# Substitutions in a minibinder against a histidine phosphatase family protein

The surface covered by this 93-residue minibinder centered on a target helix bearing alanines, a valine and a tryptophan. Around it lay loops, strand edges and charged patches rich in arginine. The target was a histidine phosphatase family protein from Actinomycetota.

Target sequence: MRTLELRRHAQRDPAADRLSKQGRAQAQSVGATLAGGYSVVFVSPAQRAAETVAWLLRGLGEQLPAHAVVPGLAAEDNDGTPLAMAGVVAALLDAVPEGERGLAISHTPLIERAVLGLTAAEIEPLAECEGVLLSKADDDAAVEVGELRLR

Starting binder: MISRKELEKILIEEGKEFIKEMKQAAKETGTPFNYQQVKSFVTYALYRYYQMQGIKYTEETYEKILDFINEILDPLRPYIDDDYEEALERRAR

The two are predicted to dock like this:
């Protein structure tokens, strides 16, 4: 069993690529509710995604583990279609070591498109810090998807 | 203890090496390389150094951390020739 917790970044500043004050408080508060124990973090190249990781981990009380910047999480190296986003997310899930948990920070509507590509099902738009939990029982199992809602 | 000026120098040099490596990888794979990736690298490198020093992200330090990131990025801009359009950033919300 391996899992990837894939979340939308916290509330951004309306005019700049950074978190708003409310977004920083949001990410810290959400972080305090998480089980944690992430062995790897995959993050969109956007500054607002990097800041979301920092404030989530501060709320959680954990240090930054091994991490990678993933352009595909912002659709910078693909067309952002359901097929492309499903491919990105499936590859990241496979990169999480067996028995371990990963965290990924991405964007709307890219996460929702990944879910559509993986499952053929639509989900309601994700609010900031909301996401999906992706899981795979073993290398041959189908990816299972659960929603992570804050309301 | 490392001074702010010495840390700035270290991160600029690490940034130059990162840019060199990413340009080579982009050439080999066809994967685009852009300024946002450098910005993300510097952000995480600084976060890692602060984490090692026990410096916490607070509302009092946040703006100073952003200012420092921009100070590190300014010398790196000449090493990035890519005119990557930021329009994709707005569509990734």
């Amino acid at each position: 069993m391996r899992t990837l917790e894939l979340r939308r970044h916290a509330q951004r500043d309306p005019a700049a690529d950074r978190l708003s004050k409310q977004g920083r408080a949001q990410a810290q508060s959400v972080g305090a509710t998480l089980a944690g124990g992430y062995s790897v973090v995959f993050v969109s190249p956007a500054q607002r995604a990097a800041e979301t990781v920092a404030w989530l981990l501060r709320g959680l009380g954990e240090q930054l583990p091994a991490h990678a910047v993933v352009p595909g999480l912002a659709a910078e190296d693909n067309d952002g279609t359901p097929l492309a986003m499903a491919g990105v997310v499936a590859a990241l899930l496979d990169a999480v070591p067996e028995g371990e948990r990963g965290l990924a920070i991405s964007h709307t509507p890219l996460i929702e498109r990944a879910v559509l590509g993986l499952t053929a099902a639509e989900i309601e738009p994700l609010a900031e810090c909301e996401g999906v939990l992706l899981s795979k029982a073993d290398d041959d199992a189908a990816v299972e998807v659960g929603e992570l809602r804050l309301r | 203890m490392i001074s702010r000026k010495e840390l700035e120098k270290i991160l600029i040099e690490e940034g130059k090496e990162f840019i060199k490596e990413m340009k080579q990888a982009a050439k080999e794979t066809g994967t685009p390389f852009n300024y946002q990736q450098v910005k993300s690298f510097v952000t995480y490198a600084l976060y890692r150094y602060y984490q090692m020093q026990g410096i916490k992200y607070t509302e009092e330090t946040y703006e100073k951390i952003l200012d420092f990131i921009n100070e590190i990025l300014d010398p790196l801009r000449p090493y990035i020739d890519d005119d990557y359009e930021e329009a994709l950033e707005r569509r990734a919300r």

Every structure and binding effect described here was predicted by computation, not measured. Each trial was built on and compared with the reference, meaning the best design up to that point.

## Trial 1: K39L/I69V

K39L/I69V was predicted to weaken binding greatly. Lys39, in the binder's second helix, had formed a salt bridge with target Asp17 and rested against Gln47, which binder Ile69 in the third helix only grazed. The variant could not be placed reliably on the target. Leucine cannot pair with aspartate, a plausible cost, but the substitutions were not tested separately.

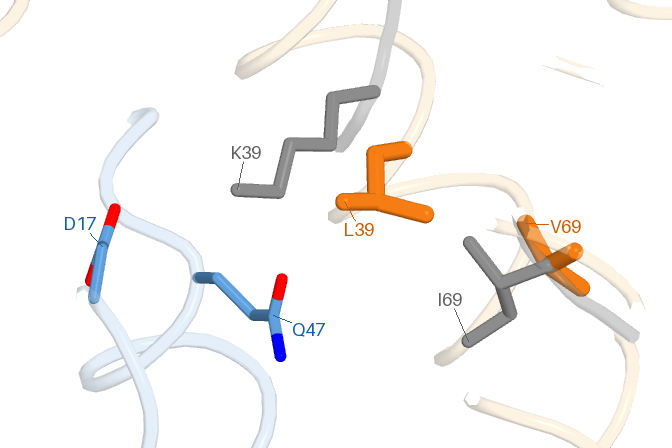
K39L/I69V near target Asp17 and Gln47, with old side chains in gray, new ones in orange and target residues in blue. These views use one predicted model apiece and draw its polar contacts as dashes; the description keeps to bonds found in a majority of the models.

## Trial 2: R93V

R93V was predicted to be neutral. The binder's terminal residue, Arg93, had hydrogen-bonded through its backbone to target Arg8, His9 and Thr108, and also leaned on Thr108. Valine kept all of this, suggesting that the arginine side chain contributed little.

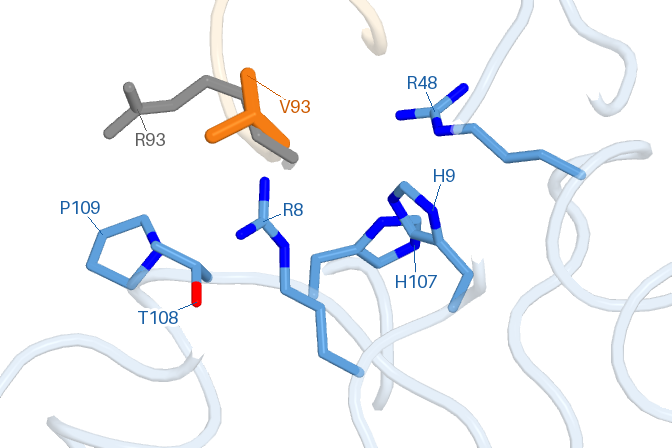
R93V beside target Arg8, His9 and Thr108.

## Trial 3: S40I/T43N

With S40I/T43N, predicted affinity was much lower. In the second helix, binder Ser40 had fitted against target Pro45 and Val69, while binder Thr43 hydrogen-bonded to Gln47 and touched Ala50. No dependable complex emerged. Isoleucine may have crowded the site, or asparagine may have fitted poorly in threonine's place.

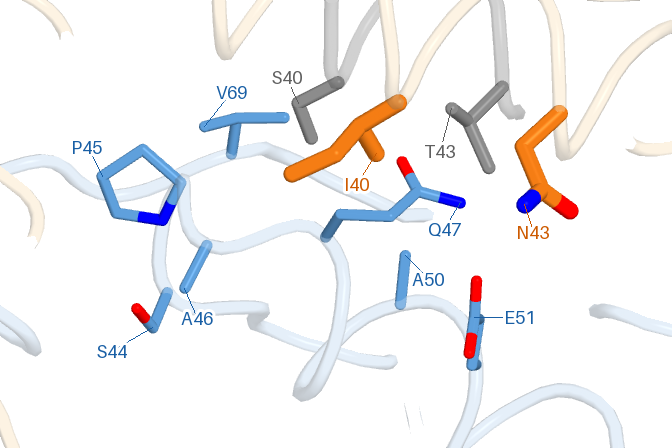
S40I/T43N near target Pro45, Gln47, Ala50 and Val69.

## Trial 4: E59R/R93K

E59R/R93K was computed to be highly unfavorable, and the binder's position became uncertain. Glu59, in its third helix, had formed a salt bridge with target Arg24, so arginine there would set like charges together. That seemed the likelier cause, since lysine preserved the charge at position 93, where valine had been tolerated.

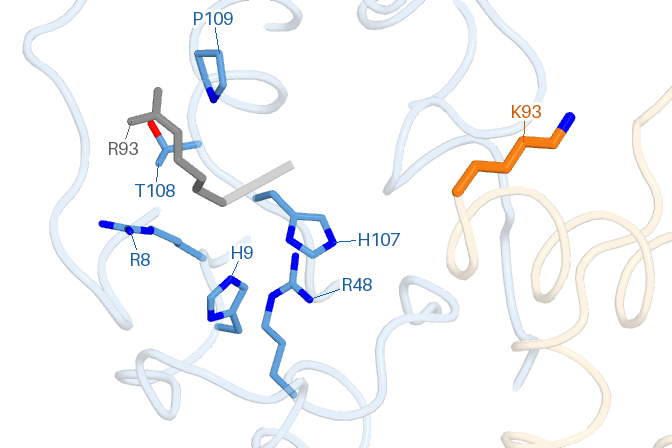
R93K near target Arg8, His9 and Thr108, with the variant laid onto the earlier design's pose.

## Trial 5: R93E

R93E left predicted affinity about the same. Glutamate retained the backbone hydrogen bonds to target Arg8, His9 and Thr108 but no longer packed against Thr108. Despite the arginines nearby, it formed no salt bridge, so a negative charge alone appeared insufficient.

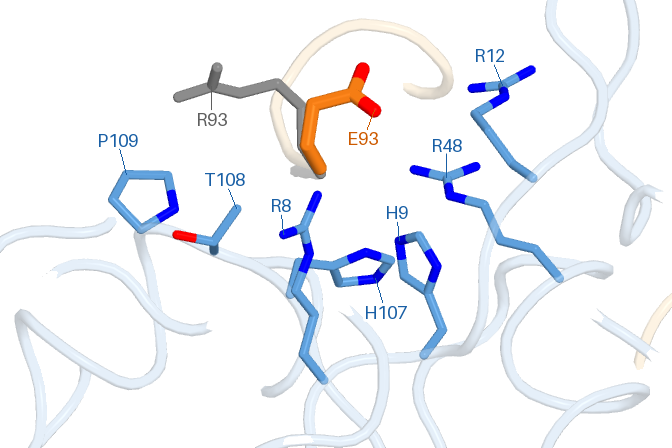
R93E among target Arg8, His9, Arg12 and Thr108.

## Trial 6: Y57L/R93D

The modelled interaction became much stronger with Y57L/R93D. In the loop between the binder's second and third helices, Tyr57 had lain against target Ala54 and Trp55, with a backbone hydrogen bond to Arg58. Leucine preserved these contacts and also packed against Arg58.

At the binder's terminus, Asp93 replaced the backbone bond to target Arg8 with a salt bridge, while still holding His9 and Thr108. Being shorter than glutamate, aspartate may have placed its charge better. Neither substitution could be credited alone, and both were carried forward in the new reference.

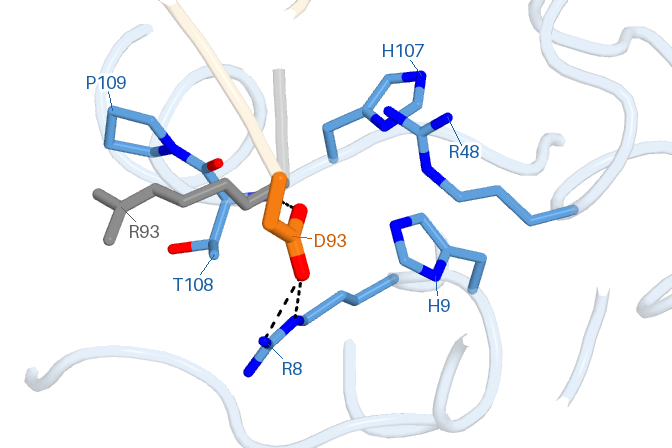
R93D beside target Arg8, His9 and Thr108.

## Trial 7: L57M

L57M was predicted to be strongly deleterious. Methionine in this binder loop still reached target Trp55 and Arg58 but lost Ala54, which both tyrosine and leucine had covered. A flexible, unbranched side chain may have filled this hydrophobic patch less well.

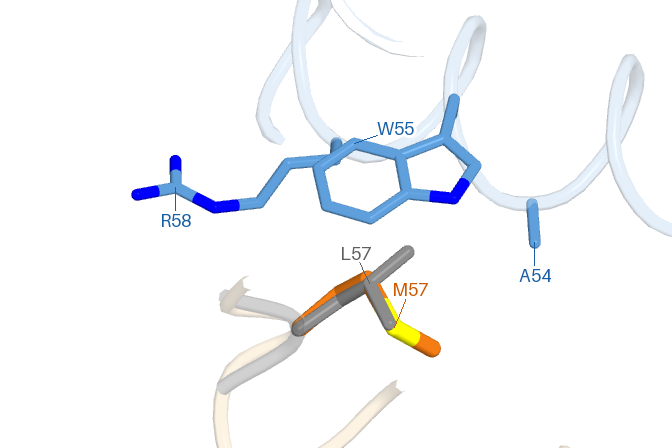
L57M against target Ala54, Trp55 and Arg58.

## Trial 8: F41Y

Predicted affinity was higher with F41Y. Phe41, in the binder's second helix, had made no consistent contact with the target, whereas tyrosine packed against His67 on a target strand. The added hydroxyl probably extended the side chain's reach. Elsewhere, binder Arg48 gained contact with target Pro65, although hydrogen bonds to target Asp17 and Asn78 disappeared. This variant became the reference.

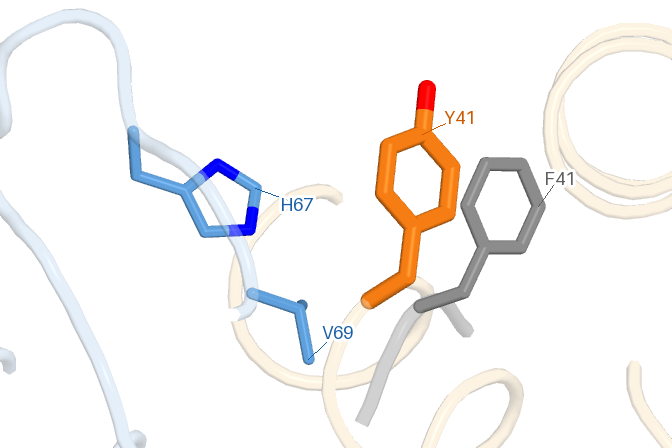
F41Y near target His67 and Val69.

## Trial 9: A92Y

For A92Y, the prediction was neutral. Ala92, in the binder's tail, had touched target His107 and Leu110. Tyrosine added Ala74, Ala75 and Pro109, plus a backbone hydrogen bond to target Arg48, while binder Arg91 lost its bond to the Ala75 backbone. The site evidently had room for a ring, but broader contact brought no net benefit.

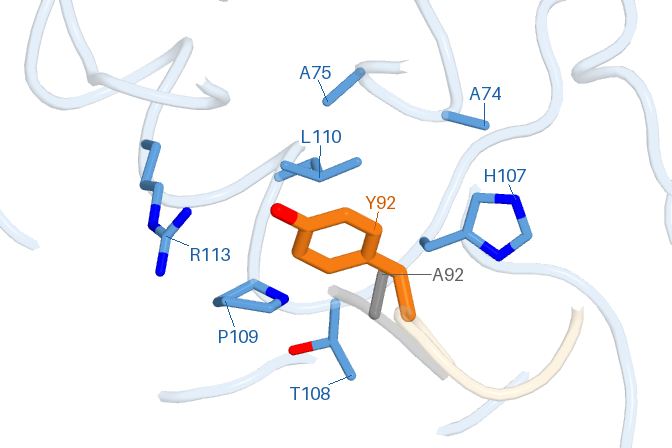
A92Y among target Ala74, Ala75, His107, Pro109 and Leu110.

## Trial 10: R48K/L66I

R48K/L66I made the modelled interaction weaker. Arg48, in the binder's second helix, had hydrogen-bonded to the backbone of target Leu64 and packed against Leu64 and Pro65. Lysine kept only the packing on Leu64, perhaps because it lacks arginine's reach and broad hydrogen-bonding group. Binder position 66, in the third helix, was marginal to the interface with either residue, though an effect of isoleucine could not be excluded.

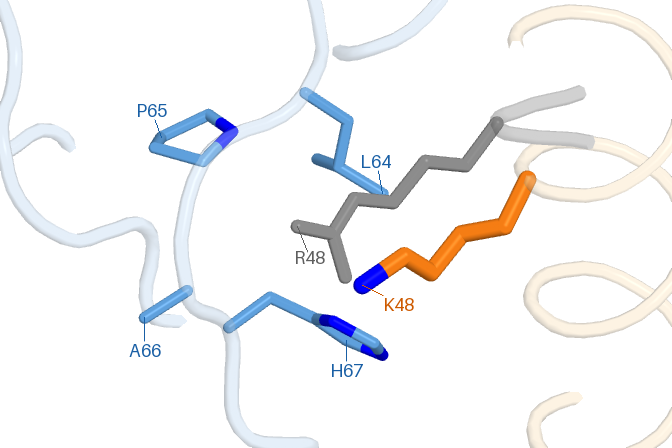
R48K beside target Leu64 and Pro65.

## Trial 11: S40L/Y62Q

Predicted affinity fell sharply with S40L/Y62Q, which gave no trustworthy binding arrangement. In this reference, binder Ser40 touched target Pro45 and hydrogen-bonded to the Ser44 backbone. Tyr62, in the binder's third helix, hydrogen-bonded to target Arg18 and Glu51 and packed against them, Arg24 and Trp55. Crowding by leucine, loss of the aromatic ring, or both could have been responsible.

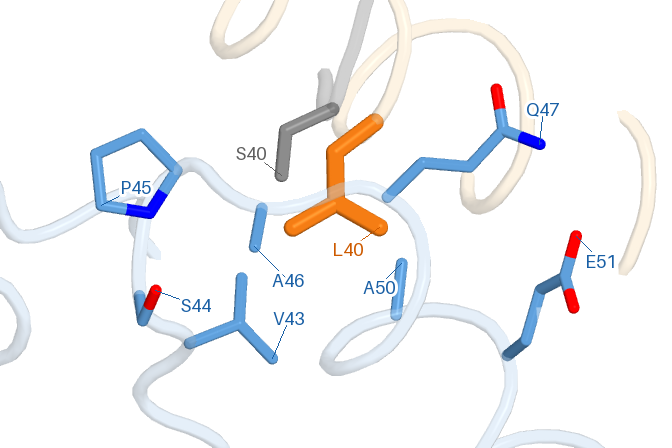
S40L near target Ser44 and Pro45, with the variant laid onto the earlier design's pose.

## Trial 12: F18Y/A92Y

F18Y/A92Y was computed to be neither favorable nor unfavorable. Phe18, in the binder's first helix, had packed against target Val69, which tyrosine only brushed. Binder Tyr92 again spread onto target Ala75 and Pro109, while hydrogen bonds to target Glu76 and Ser44 were lost elsewhere. Since A92Y alone had been neutral, F18Y probably mattered little.

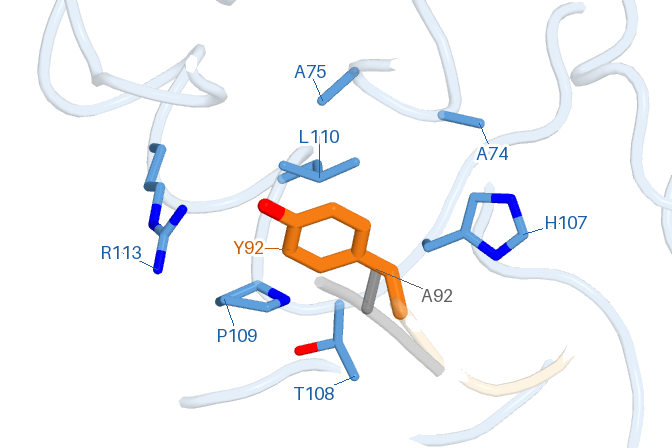
A92Y near target Ala75, His107, Pro109 and Leu110.

## Trial 13: E59F

E59F was computed to be very unfavorable, leaving the binder without a well-defined placement. Phenylalanine could not reproduce the salt bridge between binder Glu59 and target Arg24. As a lone substitution, it gave the clearest evidence that this position favored an acidic side chain over a bulky nonpolar one.

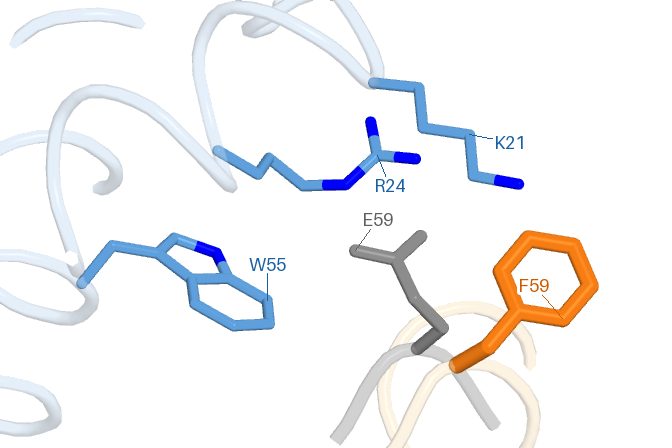
E59F near target Lys21, Arg24 and Trp55, with the variant laid onto the earlier design's pose.

## Trial 14: S40M/E59D

S40M/E59D was predicted to weaken binding substantially. Binder Asp59 maintained the salt bridge with target Arg24. Binder Met40 gave up serine's hydrogen bond to target Ser44 and spread beyond Pro45 to Ala46, Gln47, Ala50 and Val69. Meanwhile, binder Phe18 lost target Val69, and binder Gln37 lost Pro45 and Glu76. Methionine may have displaced its neighbors, although the shorter acid could also have contributed.

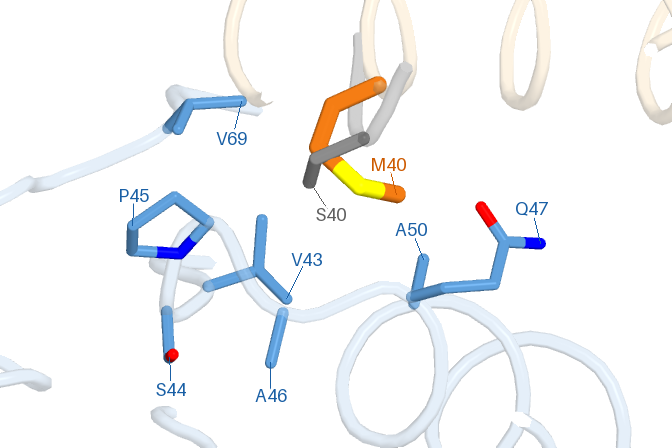
S40M among target Ser44, Pro45, Ala46, Gln47, Ala50 and Val69.

## Trial 15: Y62F

The modelled interaction was essentially unchanged by Y62F. Binder Phe62 lost contact with target Arg18 and the hydrogen bond to Glu51, but still packed against Arg24, Glu51 and Trp55. The hydroxyl therefore seemed dispensable when the ring remained.

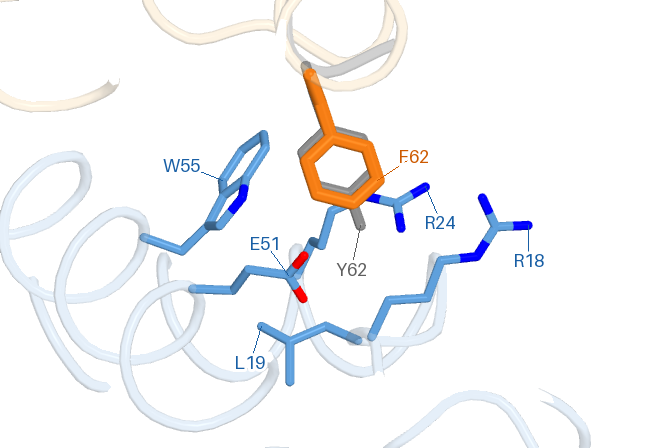
Y62F among target Arg18, Arg24, Glu51 and Trp55.

## The resulting design

The best design was the reference from trial 8, carrying F41Y/Y57L/R93D. Its interface was modelled with confidence, and its predicted affinity was much higher than that of the starting binder.

Final binder: MISRKELEKILIEEGKEFIKEMKQAAKETGTPFNYQQVKSYVTYALYRYYQMQGIKLTEETYEKILDFINEILDPLRPYIDDDYEEALERRAD

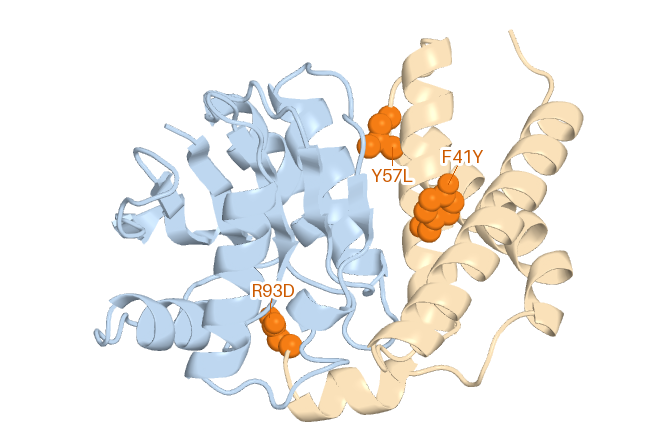
The whole final complex, with the target in pale blue, the binder in pale orange and side chains that differ from the start as orange spheres.

## What the predictions favored on this target

The binder's second helix formed the center of the interface, with Thr43, Tyr44 and Tyr47 covering the target helix around Ala50 and Ala54. Alongside them, the predictions favored tyrosine at binder position 41, reaching target His67, and probably arginine at 48, bonding to the target's Leu64 backbone. Every variant that enlarged binder Ser40 fared much worse, though each carried a second substitution, as did the one that removed Lys39.

Farther along the binder, the preferred pattern was leucine at 57 over target Ala54, Trp55 and Arg58, glutamate at 59 facing target Arg24, and an aromatic ring at 62 beside target Trp55. Methionine at 57 and loss of the acid at 59 were the clearest things to avoid.

The binder's tail held target His9 and Thr108 largely through its backbone and tolerated varied side chains. Aspartate at 93, paired with target Arg8, accompanied leucine at 57 in the largest predicted gain. Extra bulk at 92 offered no computed advantage, so a larger contact area was not in itself a reason to keep a substitution.